# Shaping a minibinder for an Alphaproteobacteria agglutination protein

An aspartate sits at the start of a helix on this Alphaproteobacteria agglutination protein, offering a negative charge next to an exposed strand. That helix and strand form the site for a 70-residue minibinder.

Target sequence: MNENKKVEFALKNFPGFSPRVIRSYNNHPVDGFLKPGEIFRERRFSRVKFKDGISEVLNQDEFFQDVSLNSYAGGLHRKFELVDDSVCSEFCVVYINNVCPLVGGLNAEVGFHQLRITCSEKYVGYPTPEGWHRDGFDYVSIICVSASNICGGVSHIREELDSTNAYFTKTMLPSEIIILNDKRFYHCTDPIKILDKGKIGYRDILVMTISV

Starting binder: MKSRYRAKAILIRRISPDGRRLLVIIAFQNERGEIELPELELELPTPPITEEDIERIKAALRRFLREINA

Predicted structure:
Amino acid sequence: MNENKKVEFALKNFPGFSPRVIRSYNNHPVDGFLKPGEIFRERRFSRVKFKDGISEVLNQDEFFQDVSLNSYAGGLHRKFELVDDSVCSEFCVVYINNVCPLVGGLNAEVGFHQLRITCSEKYVGYPTPEGWHRDGFDYVSIICVSASNICGGVSHIREELDSTNAYFTKTMLPSEIIILNDKRFYHCTDPIKILDKGKIGYRDILVMTISV
Amino acid sequence: MKSRYRAKAILIRRISPDGRRLLVIIAFQNERGEIELPELELELPTPPITEEDIERIKAALRRFLREINA
């Protein structure tokens, strides 16, 4: 097979995550690196090395981005709780089946960011509080896991920060996957607000930060 | 006929606190996309465990993955 043909951008579907994964988003710690008083993001993070058919969870639970890449939380070595083993294993299968072939990622390091963005009557949820950005990897993949009681959350992709032309704009549906070359594209996601007052809104995603 | 499962991945997660067991998860998936994640605890050789021991174990797991799907 020709492993040198790699996508720049793709949108695809897969059969969806198991109920185990979907329910696992209900017990996340709040992201401790938000600005004081902000609670709109909950997350777990695991870094996995893929080599020669074996995936290995690394004991490096820190995530770092330069300030030039992330003006909100860049310049910090952020430590997060790990993704649960069974959830991480399913994330590995999804990567292998749906993303790896498109990025040539048979030998790769992947950061699995398990993220819940919340909103309520009292606050707006910000999926990308840093705004338009790159994550500093070869590829980024974003998967919509589920959403409840929200409006907004539109995903946007452009090639240049000051461009008025969108490359891609869509509210992602559960079980949709986007894959993008993180050295070519900028991306962001609109804030989320609740639809029905009286209950929390949320948007659950999996982000894969991929170094091949 | 029941769904047919194939092994898709082997995840090496952790060594037990006493250094004597390795947790491995084998991810099986059927044609409908359903995933089963049996866990195995494998006994390791008597400590100290060298990097060479770990690489031999990884090689054995790769061989197992190929063979179980044959």

The binder's first strand pairs with the target's backbone at S55 and V57, while binder R13 meets the aspartate, D85. All structures and binding outcomes here are computed, and none comes from an experiment. Each design modifies the baseline, the best design so far, and its changes carry forward only if it improves on it.

## 1. L11Y

Binder L11, on the first strand, rests against target S55, V57 and S89. What happens with tyrosine there?

Prediction: The design binds more weakly, with no reliable placement on the target. The larger ring may be hard to accommodate in this binder.

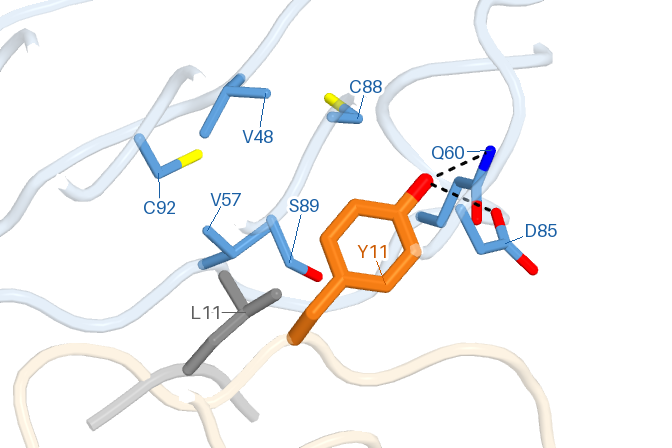
L11Y near target V57, D85 and S89, with the old side chain gray, the new one orange and target residues blue. Here and below, any dashes link polar atoms that lie close in one sampled model; the discussion ignores those that don't recur across predictions.

## 2. L11R, Q29E, I35T

Binder Q29 hydrogen-bonds to target N97, and binder I35 touches target E90 and V93. What if both change along with L11?

Prediction: Binding is far weaker, and the complex is uncertain. New charges and lost hydrophobic surface could both contribute.

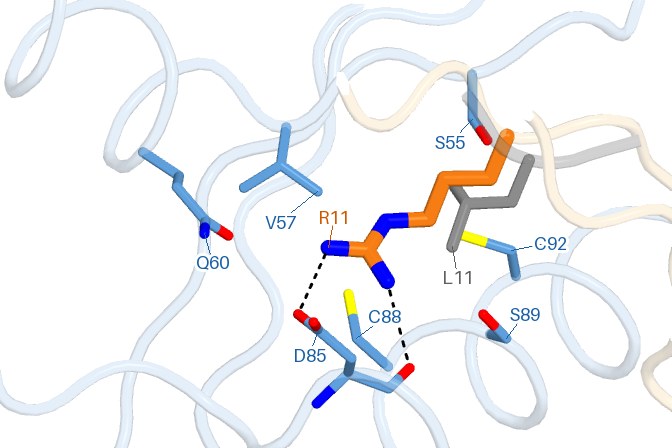
L11R beside target V57, D85 and S89.

## 3. L11F, I35E, L37E

Binder loop residue L37 lies against target S86 and S89. How do glutamates here and at I35 fare alongside phenylalanine at 11?

Prediction: This design binds far more weakly and has no clear position. Target D85 and E90 may repel the added acids.

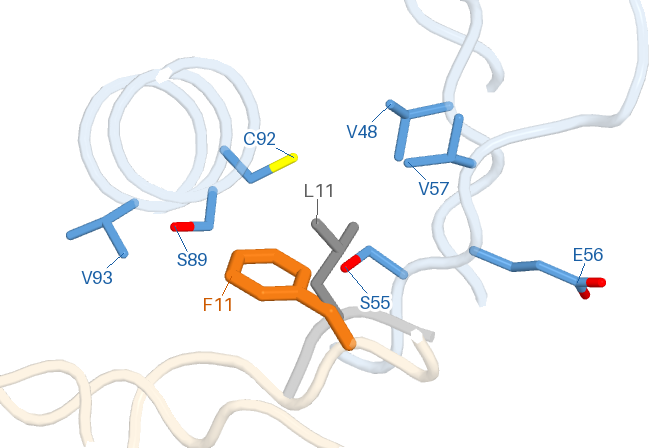
L11F near target V57, S89 and C92.

## 4. L11S, I12N, R62K

Binder I12 pairs with the target strand and touches its I54, while binder helix residue R62 contacts target D52 and I54. What if L11 and I12 turn polar and R62 becomes lysine?

Prediction: Much weaker binding follows, with no dependable arrangement. Serine and asparagine probably shelter the paired strands poorly.

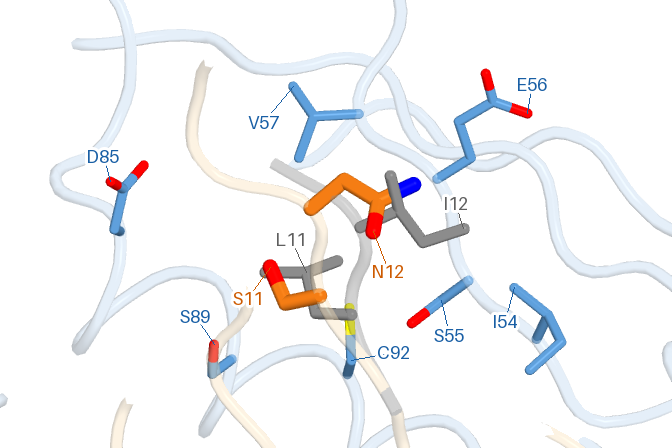
I12N and L11S laid onto the earlier pose, near target I54, S55 and V57.

## 5. L11Y, A27P, E51D

Binder A27, in a loop, only grazes target V93, and binder helix residue E51 has no lasting contact. What do changes there do together with L11Y?

Prediction: The design binds far more tightly and becomes the baseline. Y11 lies against target V57, D85, C88, S89 and C92 and hydrogen-bonds to D85, while P27 settles onto target V93.

Tyrosine offers a broad ring for the surface between strand and helix, plus a hydroxyl suited to the aspartate. Since L11Y alone does worse, its value seems to depend on its companions. Proline may stiffen the loop in a helpful shape, but its effect cannot be separated from that of E51D.

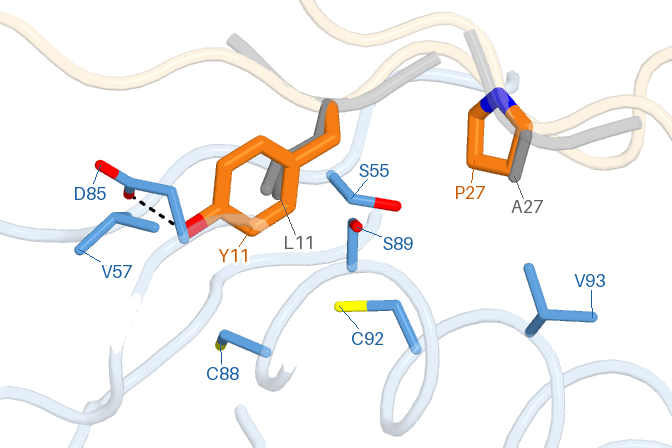
L11Y and A27P with target V57, D85, C92 and V93.

## 6. E39S

Binder E39, on the fifth strand, makes no persistent target contact. Does serine matter here?

Prediction: Binding is about the same, so the baseline stays. Serine does not engage the target either.

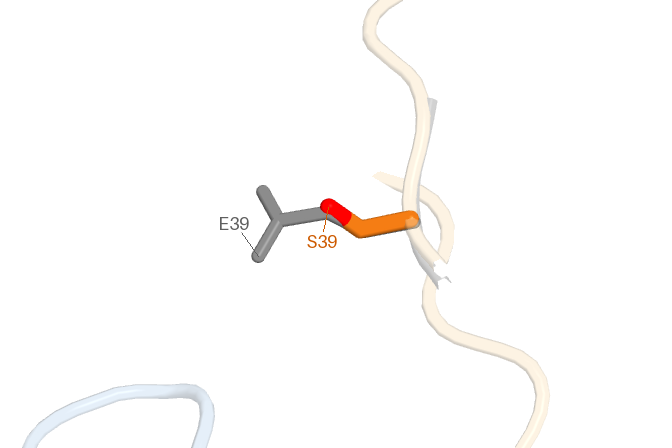
E39S, with no target residue close enough to draw.

## 7. I12H, I25L, R62L

Binder I12 touches target I54 and E56, binder I25 meets target D85 and S89, and binder R62 hydrogen-bonds to the target backbone at K51 and D52. What comes of replacing all three?

Prediction: The binder holds far more weakly, and its placement is unclear. Losing two strand-favoring isoleucines may unsettle the sheet, and leucine cannot supply arginine's hydrogen bonds.

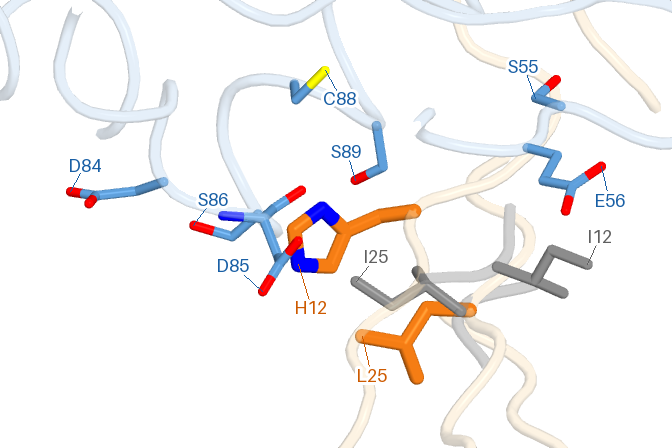
I12H and I25L laid onto the earlier pose, near target E56, D85 and S89.

## 8. Y11M, R14Q, R62P

Binder Y11 spans the target's strand and helix, R14 brushes target N59, and R62 reaches target D52. How do methionine, glutamine and proline compare?

Prediction: They bind much more weakly, leaving the complex unresolved. Methionine lacks the ring and hydroxyl, and proline may disrupt the binder's helix.

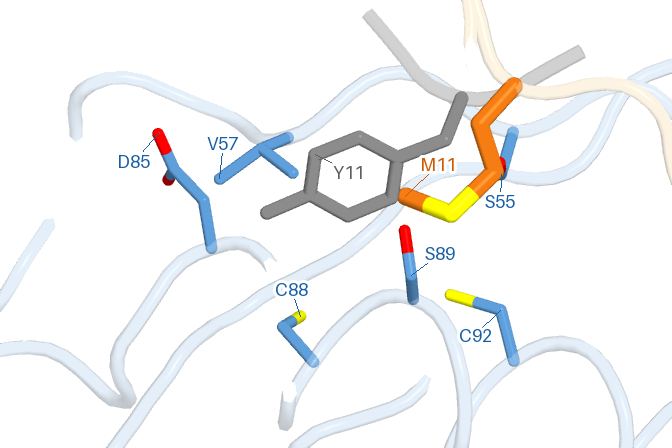
Y11M among target V57, D85 and C92.

## 9. R13Y, Q29H, K58R

Binder R13 and K58 form salt bridges with target D85 and E56, respectively, and Q29 bonds to target N97. What happens when all three change?

Prediction: Binding is far weaker, with no trustworthy geometry. One possible cause is that neutral tyrosine cannot keep the salt bridge to D85.

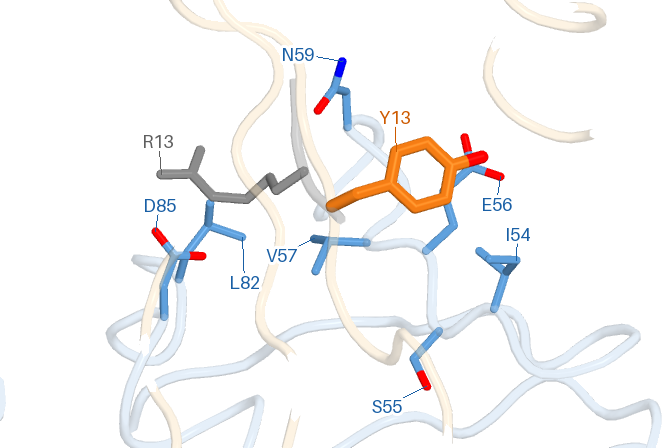
R13Y laid onto the earlier pose, near target V57, L82 and D85.

## 10. Y11L, I25N, L65Y

Binder Y11 and I25 both touch target D85 and S89, while binder helix residue L65 meets target G53. What if leucine returns at 11 as the other two change?

Prediction: The design binds far more weakly and finds no definite position. Coverage of the target helix probably shrinks, and Y65 may crowd the glycine.

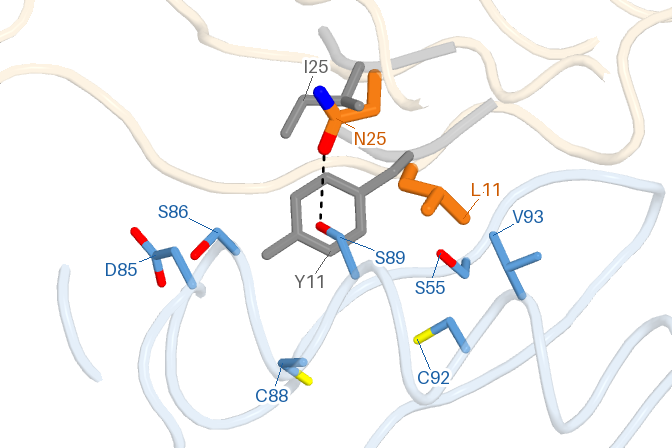
Y11L and I25N near target D85, S89 and C92.

## 11. L23K, L37I, R62H

Binder L23 touches target D85, L37 touches target S86, and R62 holds the target backbone at K51 and D52. How do lysine, isoleucine and histidine do?

Prediction: Binding is much weaker. K23 gains a salt bridge to target D85, I37 reaches target R20, and H62 keeps the bond to D52. However, the bond to K51 disappears, as do binder Q29's bond to target N97 and binder L65's contact with target G53. These losses may outweigh the gains.

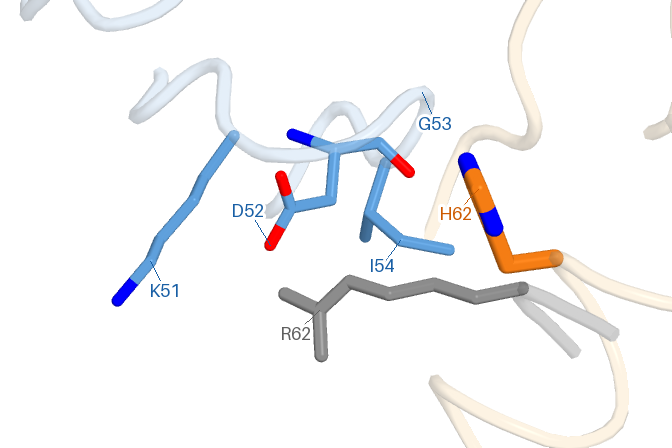
R62H beside target K51, D52, G53 and I54.

## 12. K8V, I12R, L37S

Binder loop residue K8 leans on target V93 and hydrogen-bonds to target N97. What if it changes along with strand-pairing I12 and with L37, the partner of target S86?

Prediction: This combination binds far more weakly, and its docking is uncertain. Valine cannot make lysine's side-chain bond, and the other changes remove hydrophobic residues, so several causes are plausible.

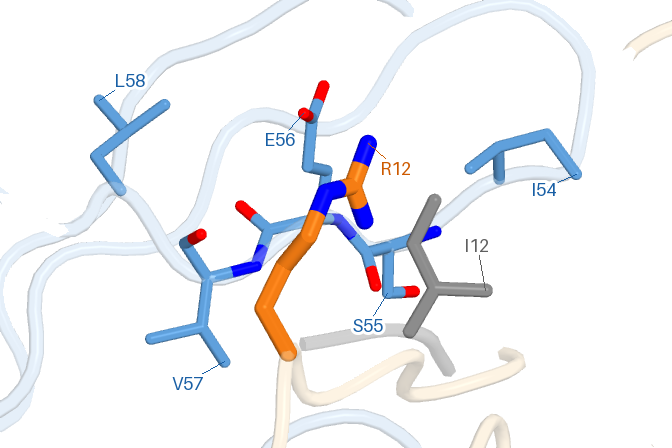
I12R laid onto the earlier pose, near target I54, E56 and V57.

## 13. E36I, L44I, P48R

Binder E36, on the fourth strand, and loop residues L44 and P48 have no stable target contacts. What does changing them do?

Prediction: The design binds more tightly and is the new baseline. None of the new side chains engages the target. Binder K8 shifts from target V93 to I96 and binder A9 meets target G53, but the contacts do not clearly explain the gain.

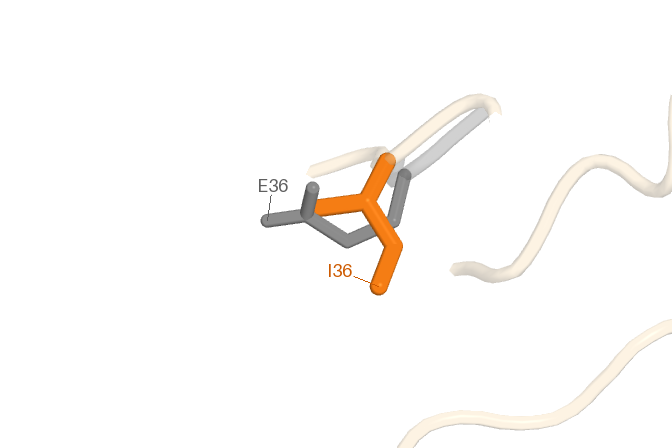
E36I, with no target residue near enough to show.

## 14. I10T, Q29T, L37A

Binder I10 makes backbone bonds to target G53 and S55, Q29 bonds to target N97, and L37 touches target R20 and S86. What is the effect of smaller side chains?

Prediction: The design binds far more weakly, despite new contacts elsewhere. T10 keeps the backbone bonds, but T29 only skims target V93 and A37 loses contact. The shorter residues probably cannot reach their former partners.

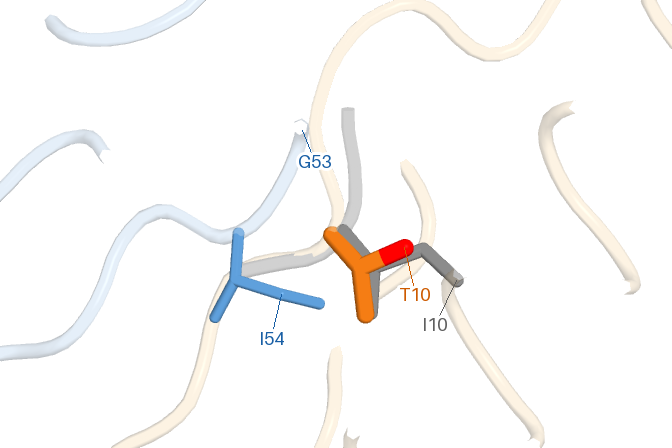
I10T beside target G53 and I54.

## 15. L61R

Binder helix residue L61 rests on target I54. How does arginine compare?

Prediction: It binds more tightly, and the change joins the baseline. R61 makes no sustained target contact, but binder I10 now touches target I54, binder R14 forms a salt bridge with target E56, and binder K8 returns to target V93. Binder A9 and I10 let go of target G53. The benefit may come indirectly, from a small repositioning of the first strand.

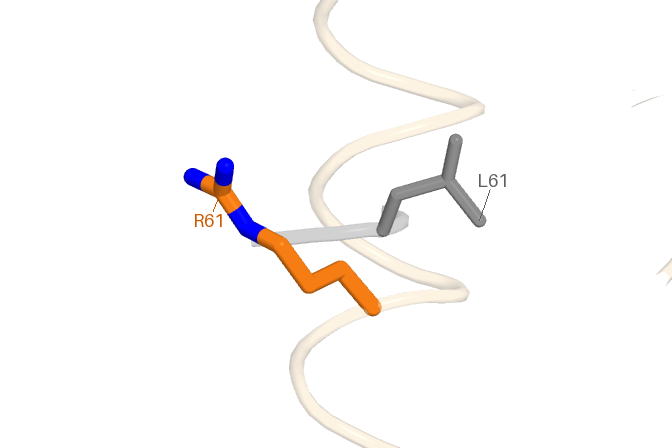
L61R with the old binder laid onto the new pose and no target residue close enough to draw.

## 16. K8L, R13Y, R14Q

Binder K8 bonds to target N97, while R13 and R14 pair with target D85 and E56. What if all three become neutral?

Prediction: Binding is far weaker, with no convincing bound arrangement. Losing the charges that complement the target's acids is a likely reason.

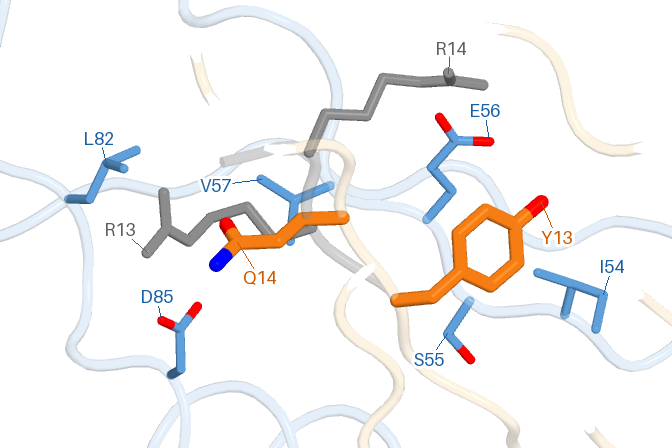
R13Y and R14Q laid onto the earlier pose, near target E56, V57 and D85.

## What this target wants

Design 15 is the best overall. It carries L11Y, A27P, E36I, L44I, P48R, E51D and L61R, and is predicted to bind far more tightly than the start, with a confidently modelled interface.

Final binder: MKSRYRAKAIYIRRISPDGRRLLVIIPFQNERGEIILPELELEIPTPRITDEDIERIKAARRRFLREINA

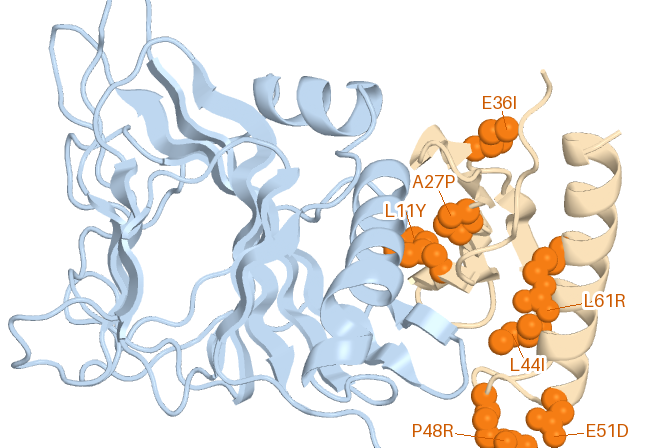
The final complex, with the target pale blue, the binder pale orange and side chains that differ from the start as orange spheres.

The predictions favor a binder strand paired with target S55 and V57, with hydrophobic residues at binder positions 10 and 12 covering target I54. They favor tyrosine at 11 when P27 and D51 accompany it, and positive side chains at 13 and 14 facing target D85 and E56.

Along the target helix, the favored pattern is nonpolar contact from binder positions 23, 25, 27, 35 and 37, with long hydrogen-bonding side chains at 8 and 29 reaching target N97. Positions away from the interface can matter too, as binder R61 suggests.

The predictions disfavor combinations that make the hydrophobic contacts polar, shorten binder residues 29 and 37, or remove the first strand's positive charges. Those changes come in groups, so the overall pattern is better supported than the role of any one residue.